Designing an antibody Fv against a MoaD/ThiS family protein

The binder covers a largely helical surface of a MoaD/ThiS family protein from a Desulfurococcaceae archaeon, where hydrophobic side chains lie among charged and polar ones. All structures and binding changes described here come from computation, not experiment.

Target: MRVLVKPYSVFRDRLGDEVILEFNENKVMVRDILLRLRVLYDINSTGVKPIVIVGNEIVSEDYIVEGDLVVLYLVPPFSGG

Starting Fv: VH: EVQLVESGGGLVQPGRSLKLSCLASGSTFSSHSQKWIRQAPGKGLEWVASITGRGTATYYADTVKGRFTISRDNARNTLYLQMTSLRSEDTALYYCAAGGEDPSGELKGFWGPGTVVTVSS VL: EIVLTQSPTTMAASPGEKVTLNCLASSSVDDVTWYQQKSGASPKLWIYGTSNLASGVPNRFSGSGSGTSYSLAISSMEAEDVATYYCLHDGSNGGRTFGAGTKLELK

Folding the sequences together gives this model.
Amino acid sequence: MRVLVKPYSVFRDRLGDEVILEFNENKVMVRDILLRLRVLYDINSTGVKPIVIVGNEIVSEDYIVEGDLVVLYLVPPFSGG
Amino acid sequence: EVQLVESGGGLVQPGRSLKLSCLASGSTFSSHSQKWIRQAPGKGLEWVASITGRGTATYYADTVKGRFTISRDNARNTLYLQMTSLRSEDTALYYCAAGGEDPSGELKGFWGPGTVVTVSS
Amino acid sequence: EIVLTQSPTTMAASPGEKVTLNCLASSSVDDVTWYQQKSGASPKLWIYGTSNLASGVPNRFSGSGSGTSYSLAISSMEAEDVATYYCLHDGSNGGRTFGAGTKLELK
């Protein structure tokens, strides 16, 4: 599975315009995607917990994404950028 | 494969300055956060400083704040630690470290072998 | 400031024994990371996000915990598991704190 991560606002300071994560599995929990971003890009140092959007839906950390390519948005809990 | 190699350690007198380098190969250096971690002889690990992949934020342990500066040159795939006002308690093996992925896509930590800094009169 | 207290400081185990290493945080944290360091070698990422094994870590290792109390367990001790184990917390302020380590030896 490939996860295309599109950051907004403060998360762009860590990820730029976008990043691609690769996983061996075709089913991945959102928590594991966030943990990888934390280890690779230090997204926790922003001090802001992201809102995660997949397929126009806000999803929890327990949500399982599946398929060959998934688009995931990282949005702060407040408006603006 | 990702490799990290530190250099620039040595024997220096208290109050002097030293600049450490860490060369990264085999990865997209500009996208990953990096850090310096030190280990005094016979002691545990101590985090020293961190920098974000884009260089937009830096963080320091209280023990080095104001004396050490972490920086990176993403065009050269190199991480730096500028150390000033060195003290005997800064004597340690200095590691650079980053997260990464192995060839099968599993999360792995990458550490260099370290460079020795000895601060002694 | 978060302080991580690891116990015991030193532990000895026979081959085949179950091993549990503890990491106590001074206040509640979201998760901890574990590193393994063998004598004369650089540390290795061992467990991240409390319970996720890093690349190449044997399945006999596990991590657990929540709040202030976290642990690393080995279901059956092997000679290659001799090392010092460090827990770590990375805070939302960008700071990082290591525990003092637990040295695991063969009995």

Numbering runs sequentially along each chain. Binder residues are marked heavy-chain or light-chain, and unmarked residues belong to the target. Each step is compared with the baseline, the best design so far.

Step 1. What do heavy-chain S33R, Y59N and G99Y do? The serine hydrogen-bonds to L40 backbone to backbone, the tyrosine bonds to R14 and S45, and the glycine grazes V39 and L40. Result: Predicted affinity decreases. The arginine gains a salt bridge to D42 and the new tyrosine packs against V39, but the shorter asparagine loses the bonds to R14 and S45, a plausible cost.

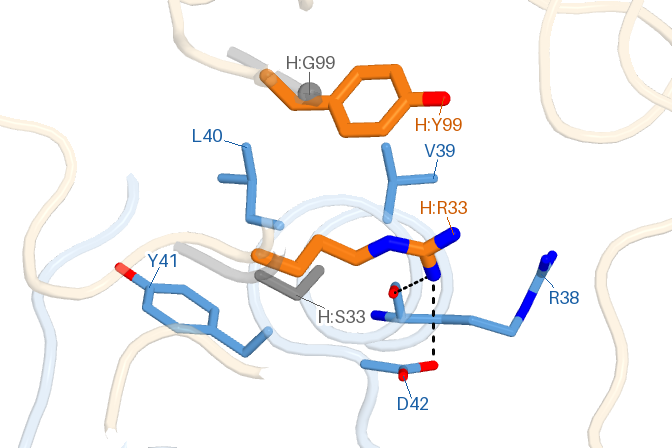
Heavy-chain S33R and G99Y near R38–D42, with old side chains gray, new ones orange and target residues blue. Throughout, dashed lines are the polar contacts of just the one model drawn; only those that persist from model to model count as bonds in the text.

Step 2. How do heavy-chain H32W and R54H fare with light-chain D90L? The histidine rests on L40 and Y41, and the arginine on G16. The CDR-L3 aspartate pairs with R38 and bonds through its backbone to R38 and N44. Result: Predicted affinity decreases sharply. The heavy-chain contacts persist, but leucine loses the aspartate's bonds and may fit this polar spot poorly.

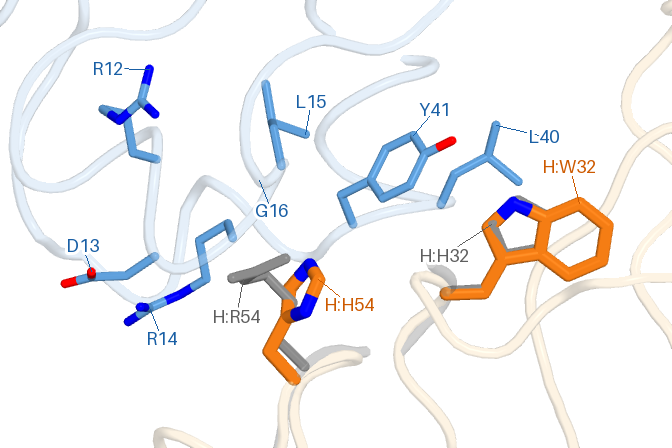
Heavy-chain R54H and H32W near R12–G16, L40 and Y41.

Step 3. What follows from heavy-chain Y59D and S104F with light-chain S92D? The tyrosine bonds to R14 and S45, the heavy-chain serine's backbone bonds to N24, and the light-chain serine skims N44–G47. Result: The set is predicted to be strongly deleterious. The N24 bond survives, but heavy-chain D59 gives up the tyrosine's bonds and sits near D42, which probably repels it.

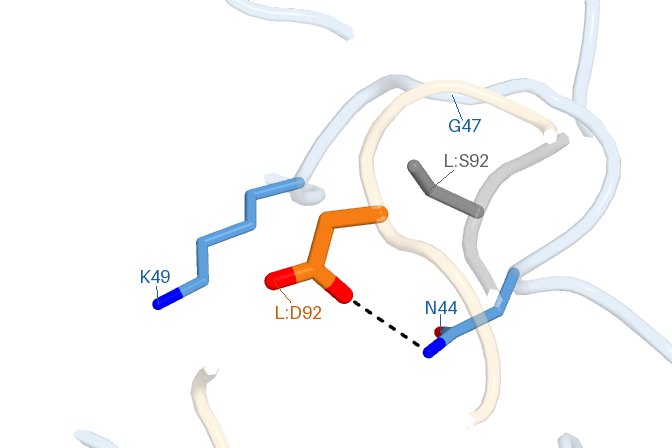
Light-chain S92D beside N44, G47 and K49.

Step 4. What about heavy-chain S31R and G99S with light-chain D90Y? The serine brushes R14, L40 and Y41, the glycine grazes V39 and L40, and the aspartate holds R38 and N44. Result: There is a large decrease in predicted affinity. The arginine reaches the E18 backbone and the new serine meets V39, but tyrosine, like leucine, forfeits the aspartate's bonds and may be too bulky.

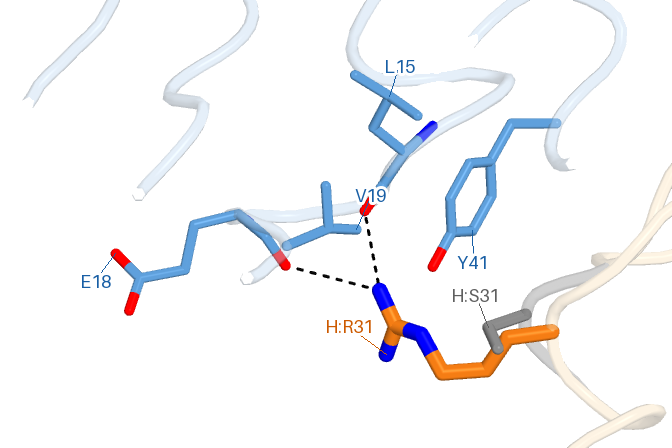
Heavy-chain S31R near L15, E18, V19 and Y41.

Step 5. How do heavy-chain S33Q and L107Y combine with light-chain D90G? The serine bonds to L40, the leucine lies against V39 and L40, and the aspartate pairs with R38. Result: The swaps are predicted to be neutral. Glutamine adds bonds to the R38 and V39 backbones, tyrosine keeps the hydrophobic contacts, and glycine makes no lasting contact. The aspartate is thus dispensable here, perhaps because glutamine compensates or glycine avoids crowding.

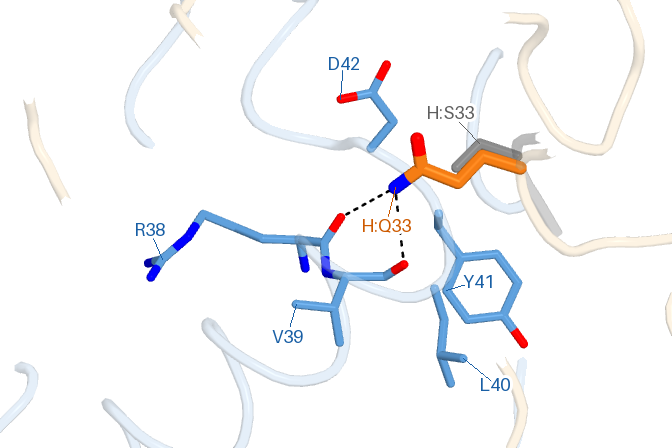
Heavy-chain S33Q beside R38–D42.

Step 6. What happens with heavy-chain S31D, S33D and Y59S? The serines respectively brush Y41 and bond to L40, while the tyrosine engages R14 and S45. Result: Predicted affinity decreases steeply, and the complex cannot be placed reliably. New contacts are therefore unknown, though added negative charge near D42 and removal of the tyrosine are plausible causes.

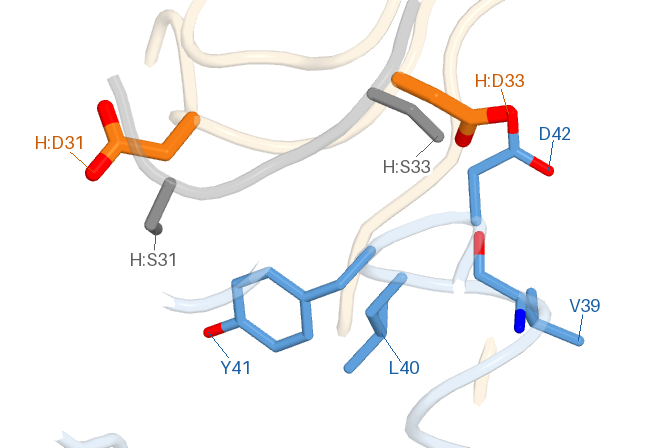
Heavy-chain S33D and S31D near V39–D42.

Step 7. How does CDR-H3 respond to heavy-chain S104D, G105M and L107Y? The serine and glycine backbones bond to N24 and R36 respectively, and the leucine covers V39 and L40. Result: The combination is predicted to be highly deleterious, with no trustworthy binding geometry to explain why. Since the tyrosine is tolerated in step 5, suspicion falls on the other swaps, which may distort the loop.

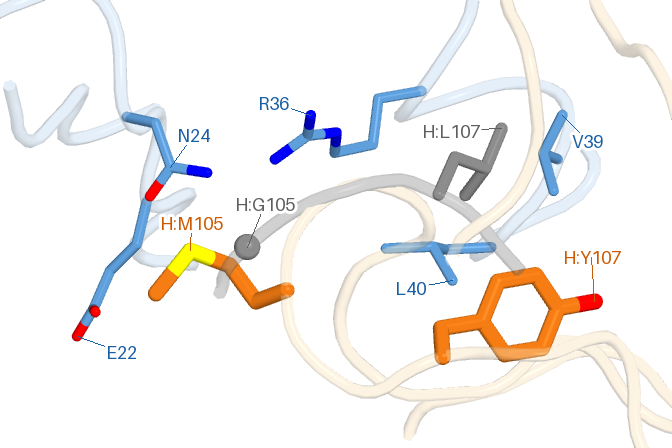
Heavy-chain G105M and L107Y near E22, N24, R36, V39 and L40.

Step 8. What comes of heavy-chain G99A and E106G with light-chain G91S? The original residues lightly touch, in order, V39 and L40, N24 and R36, and N44. Result: Predicted affinity increases, and all three swaps enter the baseline. Their own contacts stay faint, but heavy-chain E101 gains packing on L21 and a bond to the E22 backbone. Some hydrogen bonds disappear elsewhere, so the benefit may reflect a resettling of CDR-H3, with no single swap identifiable as the cause.

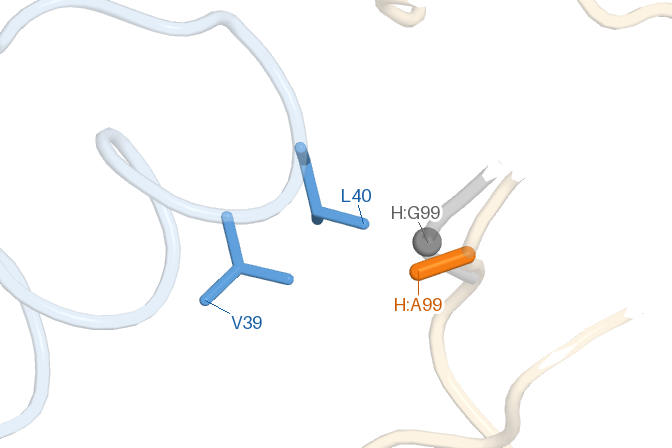
Heavy-chain G99A beside V39 and L40.

Step 9. What is the effect of heavy-chain T56Y with light-chain G49F and S92L? The threonine bonds to the D13 backbone, the glycine skims L35, and the serine shares a backbone bond with G47. Result: Predicted affinity decreases greatly. Phenylalanine packs against L35 and V39, and leucine against N44 and G47–K49. However, the D13 and G47 bonds vanish, as does the bond from heavy-chain Y59 to R14, suggesting that the added bulk shifts the fit.

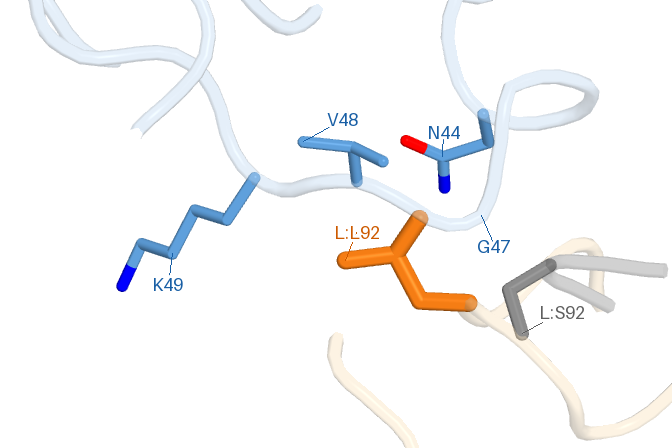
Light-chain S92L beside N44 and G47–K49.

Step 10. Where do heavy-chain S31D and S33I lead with light-chain R96K? The serines respectively brush L40 and Y41 and bond to L40, while the arginine pairs with D42. Result: Predicted affinity is essentially unchanged. The aspartate makes only slight contact, isoleucine keeps the backbone bond and leans on D42, and lysine preserves the salt bridge. Either positive side chain seems adequate.

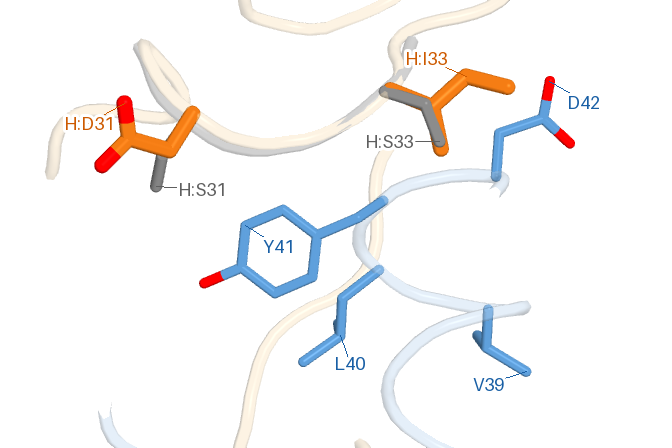
Heavy-chain S33I and S31D near V39–D42.

Step 11. What do light-chain N52H, S92T and G95T bring? The asparagine now only grazes D32 and L35, the serine bonds to the G47 backbone, and the glycine has no persistent contact. Result: The swaps are predicted to be beneficial and are all carried forward. Histidine bonds to D32 and packs against L35, plausibly because its polar ring suits both. The G47 bond goes and neither threonine makes firm contact, though either could help shape CDR-L3.

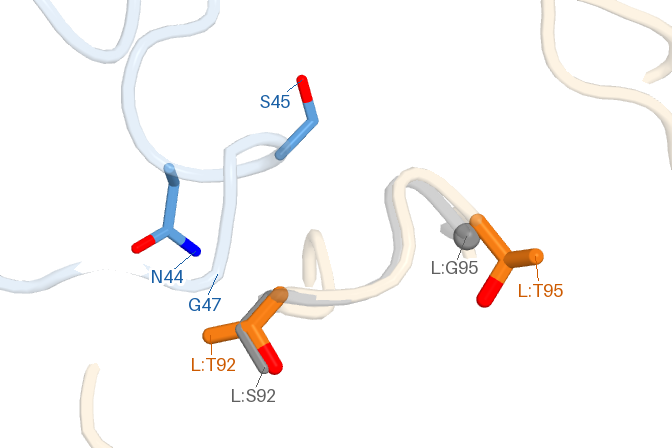
Light-chain S92T and G95T near N44, S45 and G47.

Step 12. How does heavy-chain S104V fare with light-chain Y48H and G49D? The serine's backbone bonds to N24, the framework tyrosine rests on L35, and the glycine skims it. Result: A large decrease in affinity is predicted. Valine keeps the N24 bond, and aspartate pairs with R38 but lies near the like-charged D32. Light-chain positions 48 and 52 both lose their packing on L35, which probably adds to the cost.

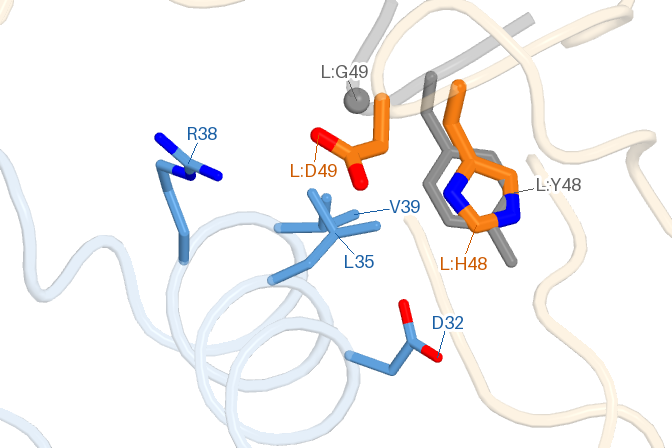
Light-chain G49D and Y48H near D32, L35, R38 and V39.

Step 13. What changes with heavy-chain T52N, R54N and E101F? The threonine and arginine lie against R14, the latter also against G16. The glutamate pairs with R36, bonds to the E22 backbone and packs on L21 and L40. Result: The set is predicted to be severely deleterious. The asparagines contact D13 instead of packing on R14. Phenylalanine retains much of the packing but can form neither the salt bridge nor the E22 bond, a likely penalty.

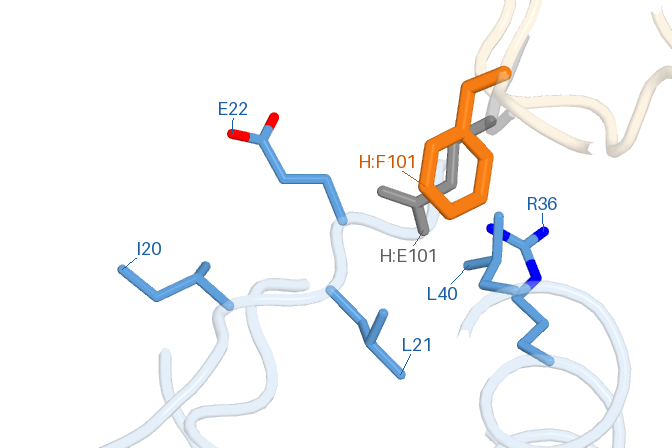
Heavy-chain E101F near I20–E22, R36 and L40.

Step 14. What about heavy-chain S31L and T56H with light-chain T92I? The serine brushes R14 and Y41, the heavy-chain threonine bonds to the D13 backbone, and the light-chain threonine skims N44–G47. Result: Predicted affinity decreases. Leucine packs against Y41 and isoleucine against G47, but histidine, like tyrosine in step 9, loses the D13 bond, which may outweigh those gains.

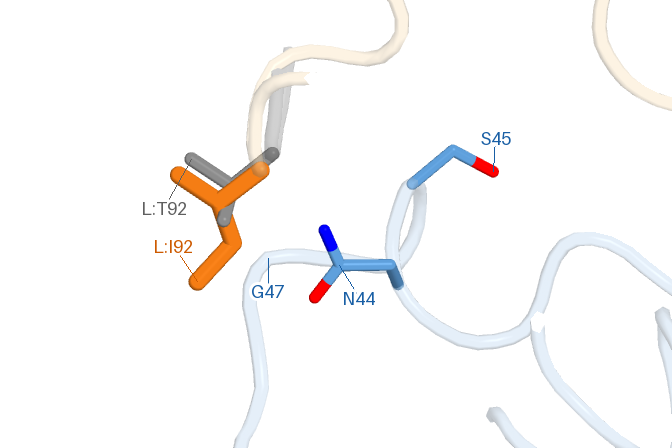
Light-chain T92I beside N44, S45 and G47.

Step 15. How do heavy-chain R54N and light-chain S91Y and T92N compare? The arginine rests on R14 and G16, while the serine and threonine lightly touch N44 and S45. Result: Their effect is predicted to be neutral. The heavy-chain asparagine loses that packing, the tyrosine adds little, and the light-chain asparagine restores the G47 backbone bond. These changes may offset each other, and heavy-chain R54N now looks less responsible for step 13.

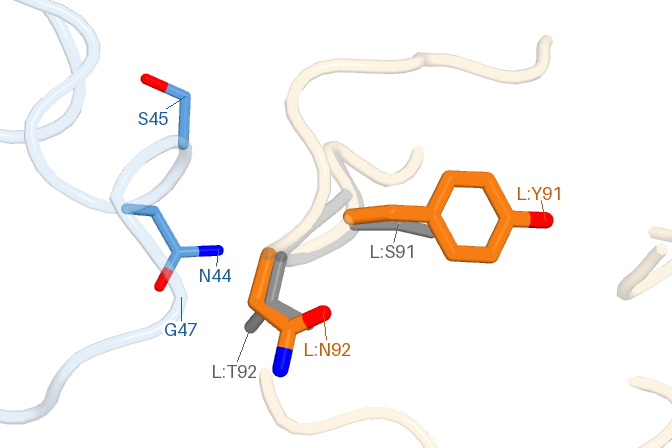
Light-chain T92N and S91Y near N44, S45 and G47.

The best design is the baseline from step 11, with predicted affinity far above the start and a confidently modelled interface. It carries heavy-chain G99A and E106G and light-chain N52H, G91S, S92T and G95T.

Final Fv: VH: EVQLVESGGGLVQPGRSLKLSCLASGSTFSSHSQKWIRQAPGKGLEWVASITGRGTATYYADTVKGRFTISRDNARNTLYLQMTSLRSEDTALYYCAAAGEDPSGGLKGFWGPGTVVTVSS VL: EIVLTQSPTTMAASPGEKVTLNCLASSSVDDVTWYQQKSGASPKLWIYGTSHLASGVPNRFSGSGSGTSYSLAISSMEAEDVATYYCLHDSTNGTRTFGAGTKLELK

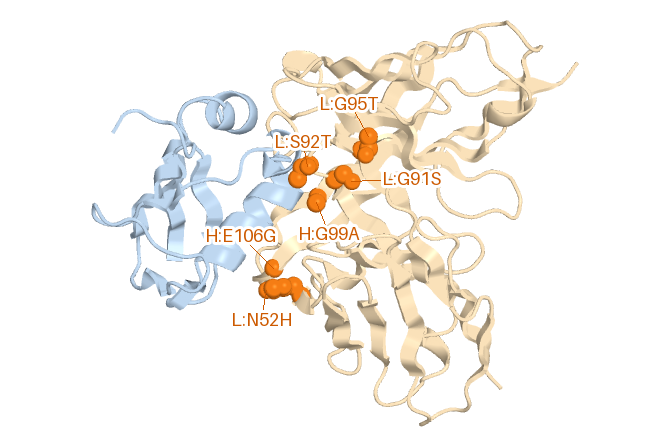
The final complex, with the target pale blue, the binder pale orange and changed side chains as orange spheres.

Because swaps come in groups, preferences at single positions remain inferences. The predictions favor covering L35, V39 and L40 with light-chain Y48 and H52 and heavy-chain H32 and L107. Around this patch, they favor complementary charges: heavy-chain E101 for R36, light-chain aspartates near R38, and arginine or lysine at light-chain 96 for D42. Hydrogen bonds complete the fit, from heavy-chain Y59 to R14 and S45, heavy-chain T56 to D13, light-chain H52 to D32, and the backbone at heavy-chain 33 to L40.

They also favor small residues at heavy-chain 99 and 104 and light-chain 49. They disfavor added negative charge near D32 or D42, bulky side chains at light-chain 90, and extra hydrophobic packing gained at the expense of the surrounding polar bonds.